User: A histidine, just after a cysteine-proline-cysteine run, marks this site on the Rieske iron-sulfur subunit of an Actinomycetes cytochrome bc1 complex.

Target: MGLGLLAACSTGGDGGPRATPGGPLVALADVPVGGSVAVTTAAGDRIVVAQPTAGRVVAFSAICTHMRCTVAPDGELLRCPCHGSVFEAATGAVVDGPATEPLRAHPVRVEGDGVVEAST

Starting nanobody: DVQLQESGGGLVQAGGSLRLSCAASGSIDSLRLMGWWRQAPGKEREFVARIFSDGDIFLADSVKGRFTISIDSAENTLALQMNRLKPEDTAVYYCFAYRGQRYWGQGTQVTVSS

Computed backbone of the complex, before any changes:
Amino acid sequence: MGLGLLAACSTGGDGGPRATPGGPLVALADVPVGGSVAVTTAAGDRIVVAQPTAGRVVAFSAICTHMRCTVAPDGELLRCPCHGSVFEAATGAVVDGPATEPLRAHPVRVEGDGVVEAST
Amino acid sequence: DVQLQESGGGLVQAGGSLRLSCAASGSIDSLRLMGWWRQAPGKEREFVARIFSDGDIFLADSVKGRFTISIDSAENTLALQMNRLKPEDTAVYYCFAYRGQRYWGQGTQVTVSS
Repeated sequence: MGLGLLAACSTGGDGGPRATPGGPLVALADVPVGGSVAVTTAAGDRIVVAQPTAGRVVAFSAICTHMRCTVAPDGELLRCPCHGSVFEAATGAVVDGPATEPLRAHPVRVEGDGVVEAST
Repeated sequence: DVQLQESGGGLVQAGGSLRLSCAASGSIDSLRLMGWWRQAPGKEREFVARIFSDGDIFLADSVKGRFTISIDSAENTLALQMNRLKPEDTAVYYCFAYRGQRYWGQGTQVTVSS
């Protein structure tokens, strides 16, 4: 019964584990340097949290700008499963279409050993 | 830095077949993805086909069932097999690849006569 965490955290497709209200989105140590992880915010927003260089985090909506499928992390890239659009995890920029618009930024910051949403 | 060179374009009658090749200057296995785009006169460049390093393939709807994309690791080339060609397939076909940035070939002309 103890494998639900691994299945929920390590596979894309569903937008990642949902953060607890008031808690961090994800532990900083759990965000690959040069990569990203999928997270669902407490409010239900599907996002990806990337760590382009150690200690520096960025995040983007995981909603593909082509047809609104949920993108999944793949190393330094994010891949849309529906029509194959590709984005850079570090910037949200389109690498290859059919999507033409970048992913929407989702402000985050490091707080202690976790990554939290940056309030607007 | 990756250099890409397309070949195999030409004139073909509608209903015919043509095979495009794209040679890469470095190991093709090191690329995250490769693909084909095309540009008809007066139109924007449009996506045709993509293959990822894990073997996933995506084809534009207009070419599904007619075009096949593949990698030949032994020849270090990307191929596009184009069957049942139509006049609307007439375009310059560009090879592209990604490894940290996008790389484009110079293009090869495909002309499909009716």

How do they meet?

Expert: Every structure and outcome here is computed, not measured in an assay. Numbering is sequential along each chain, without an antibody scheme.

The histidine is target His83, and binder Phe58 rests against it. Also in CDR2, Arg50 pairs with target Asp96, while Phe52, Asp54 and Asp56 gather around target Arg79. Arg32 in CDR1 reaches target Asp74 and Glu76, and Tyr98 in CDR3 lies on target Leu77 and Val95. Each step is compared with the reference, the best design so far.

User: How does G100K compare with the starting design?

Expert: It is predicted to match the reference, which stays. Gly100 in CDR3 only grazes target Glu88, and lysine finds no lasting partner.

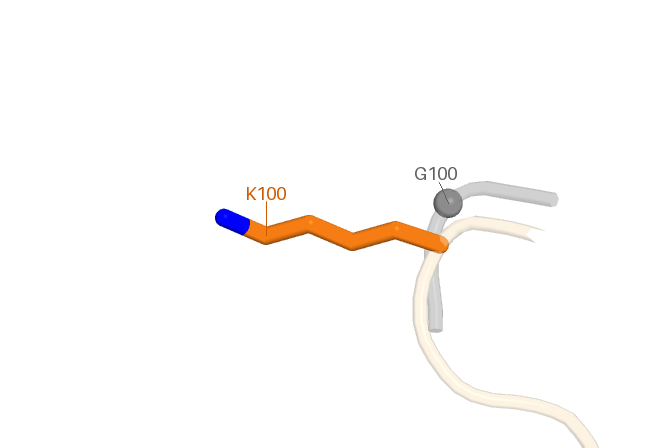
G100K, with no target residue near enough to draw; close-ups show old side chains in gray, new ones in orange and target residues in blue. In every panel, a dashed line is a polar contact in that particular model; the text goes by what most predictions agree on, which may be fewer bonds.

User: Can I order R32K without losing binding?

Expert: No, predicted binding drops. Lysine keeps the salt bridge to target Asp74 and the contact with Leu77, but loses the Glu76 bridge and the hydrogen bond to Asp74's backbone. Arginine's broader charged head probably serves more partners at once.

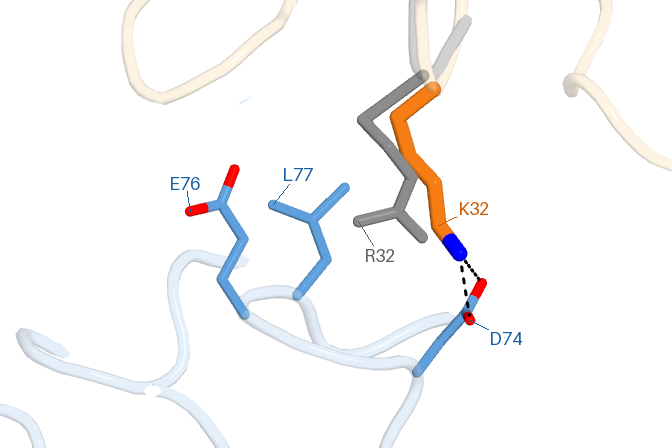
R32K beside target Asp74, Glu76 and Leu77.

User: Should R50Y with F52M and Y98E be avoided?

Expert: Yes, predicted binding falls sharply. The original residues engage target Asp96, Arg79 and Val95, among others. The variant cannot be placed reliably, so its contacts offer no explanation.

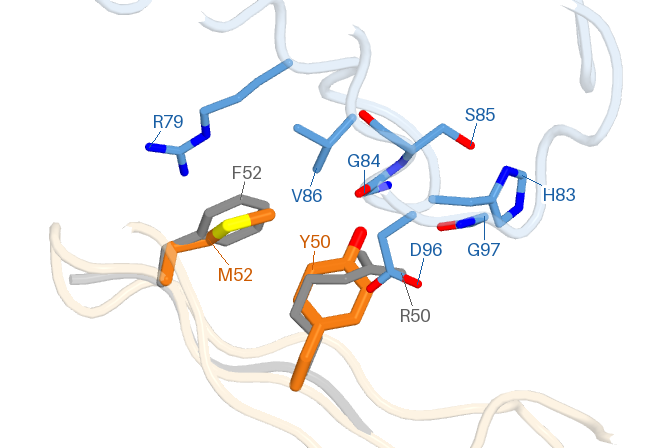
R50Y and F52M overlaid on the reference pose, near target Arg79, Val86 and Asp96.

User: Could F96R weaken the interaction?

Expert: Unlikely; it is predicted to strengthen it, and the variant becomes the reference. In CDR3, binder Phe96 simply leans on target Asp96. Arginine keeps that contact, adds a salt bridge and hydrogen-bonds to the backbone of target Val95. A positive side chain seems a better neighbor for this acid than a nonpolar ring.

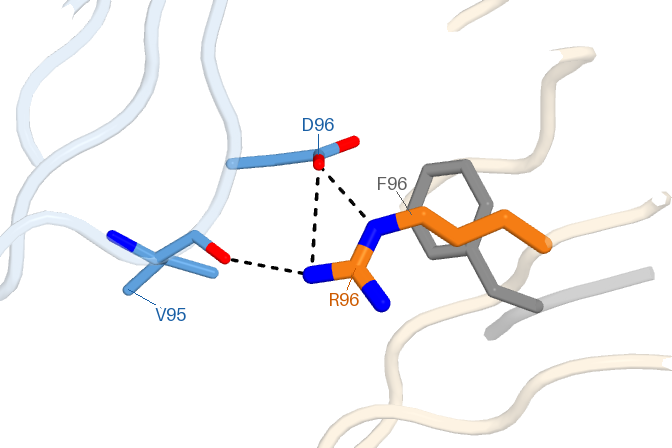
F96R beside target Val95 and Asp96.

User: How do R50K, F52Y and D54Q fare together?

Expert: They are predicted to underperform the reference. Lys50 still pairs with target Asp96 but loses the hydrogen bond to Gly97's backbone. Tyr52 adds one to the backbone of target Gly84, and Gln54 gives up the salt bridge to target Arg79. That lost bridge may matter, but this step isolates none of the mutations.

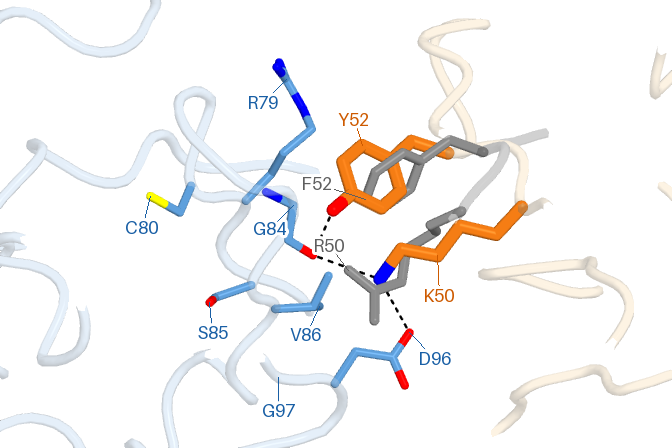
R50K and F52Y near target Arg79, Gly84, Asp96 and Gly97.

User: Is F58D safe to order?

Expert: No, binding is expected to drop. Binder Phe58 covers the target from Pro81 through Gly84, whereas aspartate hardly reaches Gly84. The ring's broad face probably suits this turn better than a short acid.

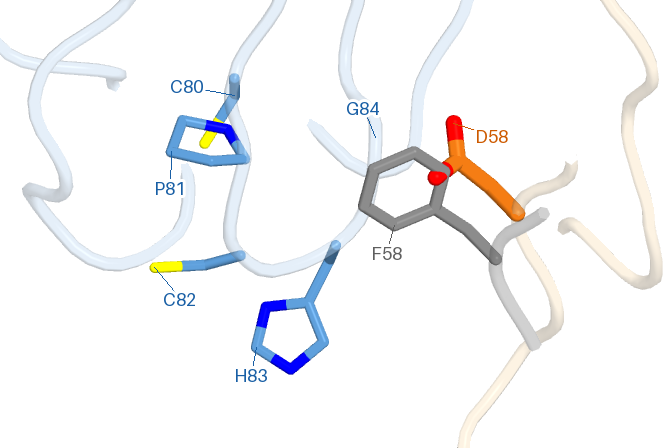
F58D beside target Pro81, Cys82, His83 and Gly84.

User: Should I avoid L33N with R50D and F52W?

Expert: Yes, modelled binding is far weaker, with no dependable placement. The set replaces Leu33, which touches target Val86, enlarges the ring at 52 and puts an acid where Arg50 pairs with target Asp96. Charge repulsion is plausible but cannot be separated from the other changes.

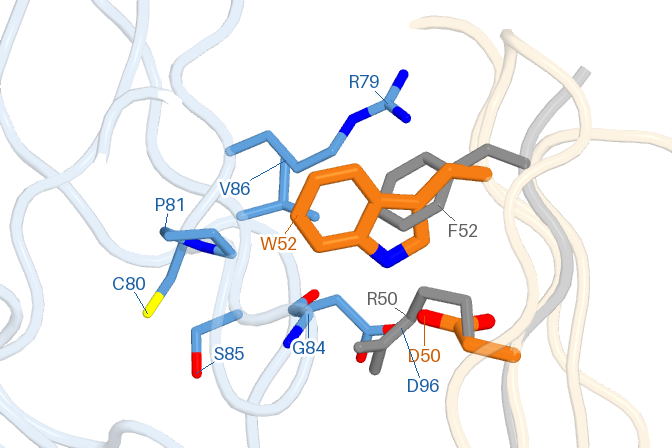
F52W and R50D overlaid on the reference pose, near target Arg79, Val86 and Asp96.

User: Could D29S, L31F and D56Q weaken binding?

Expert: Unlikely; predicted binding improves, and all three join the reference. Gln56 trades a salt bridge with target Arg79 for a hydrogen bond, while CDR1 positions 29 and 31 have no stable target contact before or after. The contacts do not explain the gain, and no single mutation can take the credit.

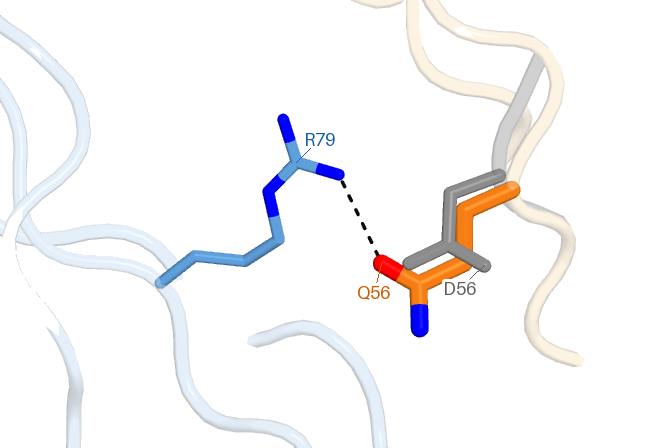
D56Q beside target Arg79.

User: Evaluate R32D, D54Y and F58E against the reference.

Expert: They are predicted to underperform it badly, and the binding geometry is uncertain. Together they reverse the charge facing target Asp74 and Glu76, remove an acid from beside target Arg79 and take the ring off target His83. Any of these could contribute.

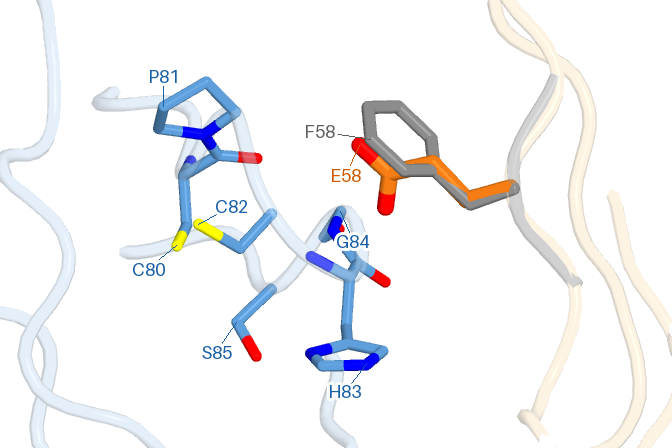
F58E overlaid on the reference pose, near target Pro81, Cys82, His83 and Gly84.

User: Can I order F52W alone without worry?

Expert: No, computed binding declines. Tryptophan keeps target Arg79 and Val86 and reaches Leu77, but leaves Gly84. Binder Phe58 also loses target Pro81 and Cys82, suggesting that the larger ring disturbs its neighbor's fit.

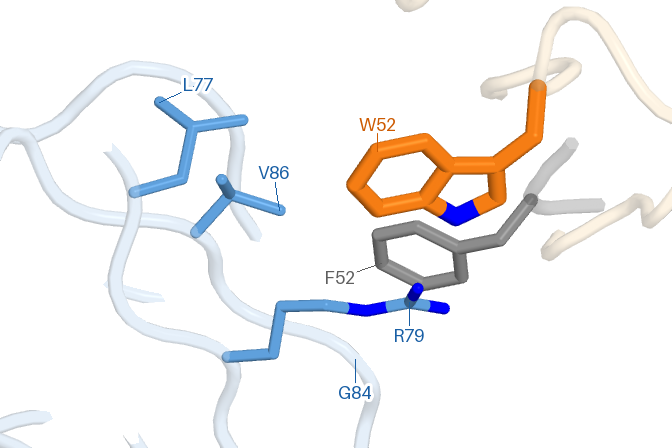
F52W among target Leu77, Arg79, Gly84 and Val86.

User: Should L33F with F52W and F58L be avoided?

Expert: Yes, predicted binding drops steeply. Phe33 adds contacts with target Val95 and Asp96, but Trp52 again exchanges target Gly84 for Leu77, and Leu58 touches only Gly84 of the target's histidine turn. The extra packing apparently cannot offset the other changes.

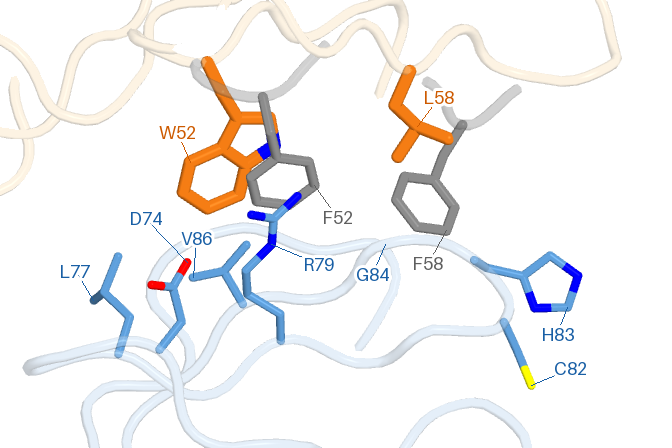
F52W and F58L near target Leu77, Arg79, His83 and Gly84.

User: Could R50K alone weaken the interaction?

Expert: Unlikely; it is expected to strengthen it, and it is carried forward. Lysine keeps the salt bridge to target Asp96 and the backbone hydrogen bonds to Gly84 and Gly97, and now nestles against Gly84. Binder Arg102 also gains a hydrogen bond to the backbone of target Val94. The slimmer cation may fit better here. This hints that F52Y or D54Q lies behind the earlier loss involving R50K, though the reference has since changed.

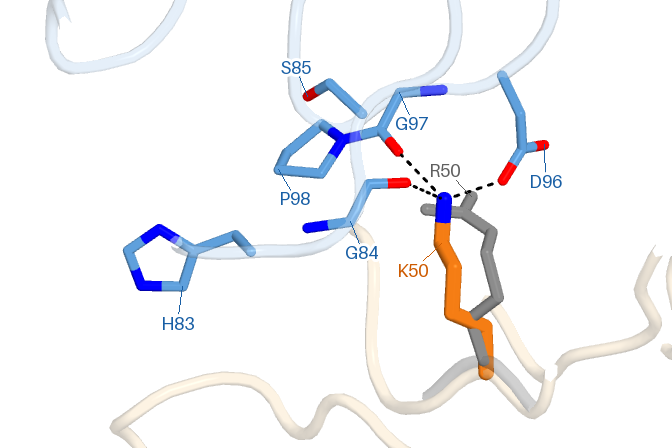
R50K among target Gly84, Asp96 and Gly97.

User: How does F52N compare?

Expert: It is predicted to fall far below the reference. Asparagine touches and hydrogen-bonds to target Arg79 but abandons Gly84 and Val86. One polar bond seems a poor exchange for a ring covering that surface.

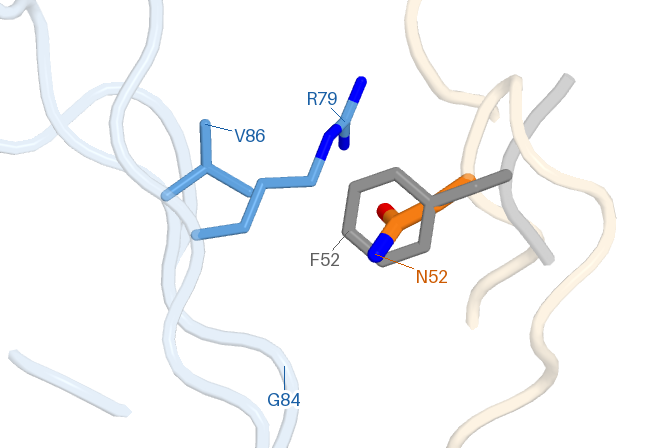
F52N near target Arg79, Gly84 and Val86.

User: Can I order K50M and keep binding?

Expert: No, expect a large drop. Methionine lies against target Gly84, Val86 and Asp96 but forms neither the salt bridge nor the two backbone hydrogen bonds. Since it is roughly lysine's size, the charged tip is probably what counts.

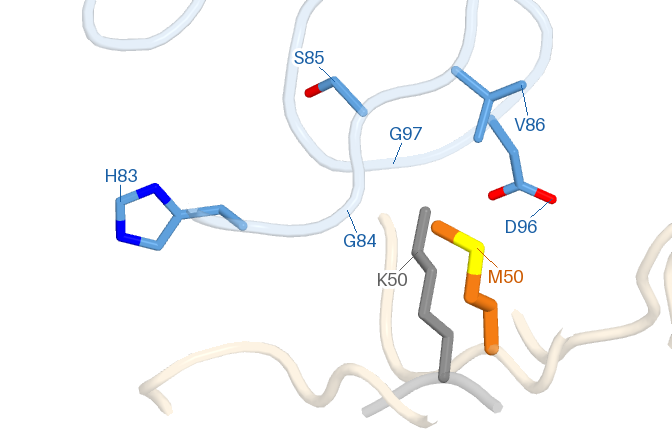
K50M among target Gly84, Val86, Asp96 and Gly97.

User: Should Y98D be avoided?

Expert: Yes, modelled binding is much weaker. Binder Tyr98 covers the nonpolar target residues Leu77 and Val95, while aspartate holds on to nothing. Binder Arg32 also loses its bonds to target Asp74 and Glu76, so the ring may help seat CDR1.

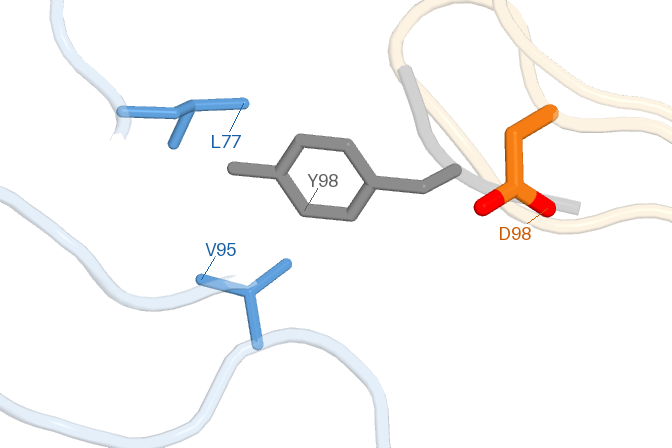
Y98D near target Leu77 and Val95.

User: Could R32H, K50Y and F52I weaken the interaction?

Expert: Yes, greatly, according to the prediction, which yields no trustworthy arrangement of the pair. Two cations that meet target acids go, along with the ring on target Val86. Their separate effects are unknown.

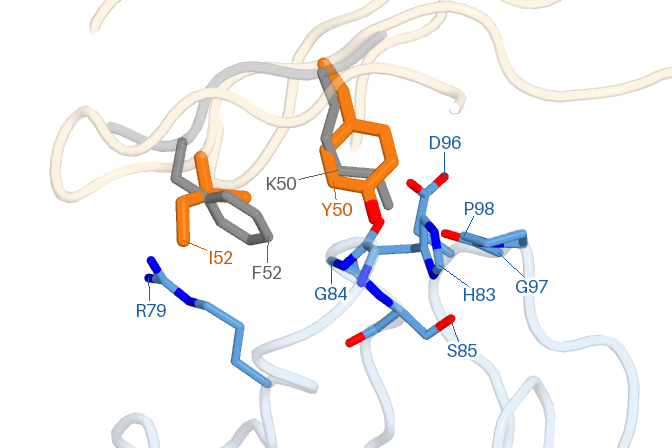
K50Y and F52I overlaid on the reference pose, near target Arg79, Gly84 and Asp96.

User: Evaluate R102E against the reference.

Expert: It is predicted to underperform. Arg102 in CDR3 hydrogen-bonds to the backbone of target Val94 and Val95. Glutamate makes no lasting contact, probably because it cannot donate hydrogen bonds to backbone carbonyls.

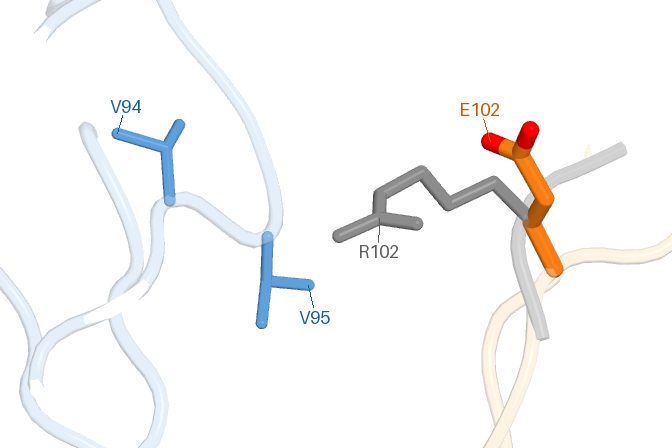
R102E near target Val94 and Val95.

User: Can I order F52Y with D54Y and F58V without losing binding?

Expert: No, predicted binding drops heavily. The mutations alter the ring on target Val86, remove the acid paired with target Arg79 and shrink the cover over target His83. With no reliable model of the complex, the cause stays open.

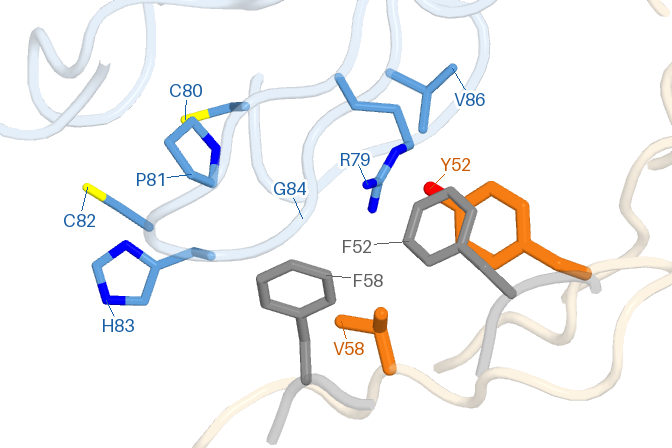
F52Y and F58V overlaid on the reference pose, near target Arg79, His83 and Val86.

User: Which design is best overall?

Expert: The one carrying D29S, L31F, R50K, D56Q and F96R. It is predicted to bind far better than the start, and its interface is modelled with confidence.

Sequence: DVQLQESGGGLVQAGGSLRLSCAASGSISSFRLMGWWRQAPGKEREFVAKIFSDGQIFLADSVKGRFTISIDSAENTLALQMNRLKPEDTAVYYCRAYRGQRYWGQGTQVTVSS

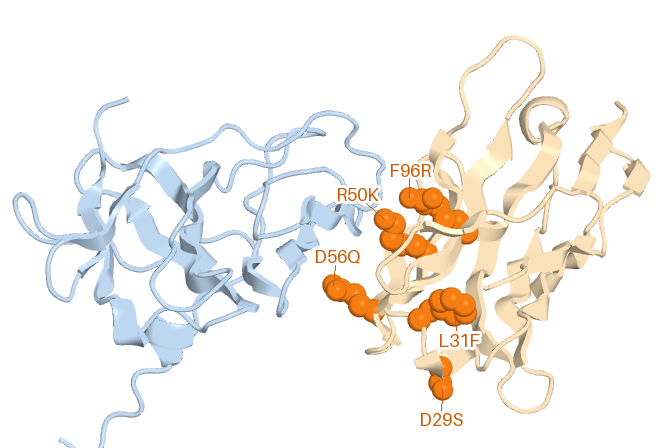
The final complex, with the target pale blue, the binder pale orange and side chains that differ from the start as orange spheres.

User: What does this target want from a binder?

Expert: The predictions favor positive side chains that pair with the target's acids and also bond to its backbone. Binder Lys50 and Arg96 do this around target Asp96, and binder Arg32 at target Asp74 and Glu76, with binder Arg102 adding backbone bonds. The choice of cation matters: lysine does better at 50, arginine at 32.

They also favor rings on the nonpolar surfaces: binder Phe52 on target Val86, Phe58 over the target's histidine turn, and Tyr98 on target Leu77 and Val95. Binder Asp54 and Gln56 partner target Arg79, though neither position is tested alone.

The changes they disfavor are removing the charge at binder position 50, placing acids at 58, 98 or 102, and swapping Phe52 for bulkier tryptophan or small, polar asparagine.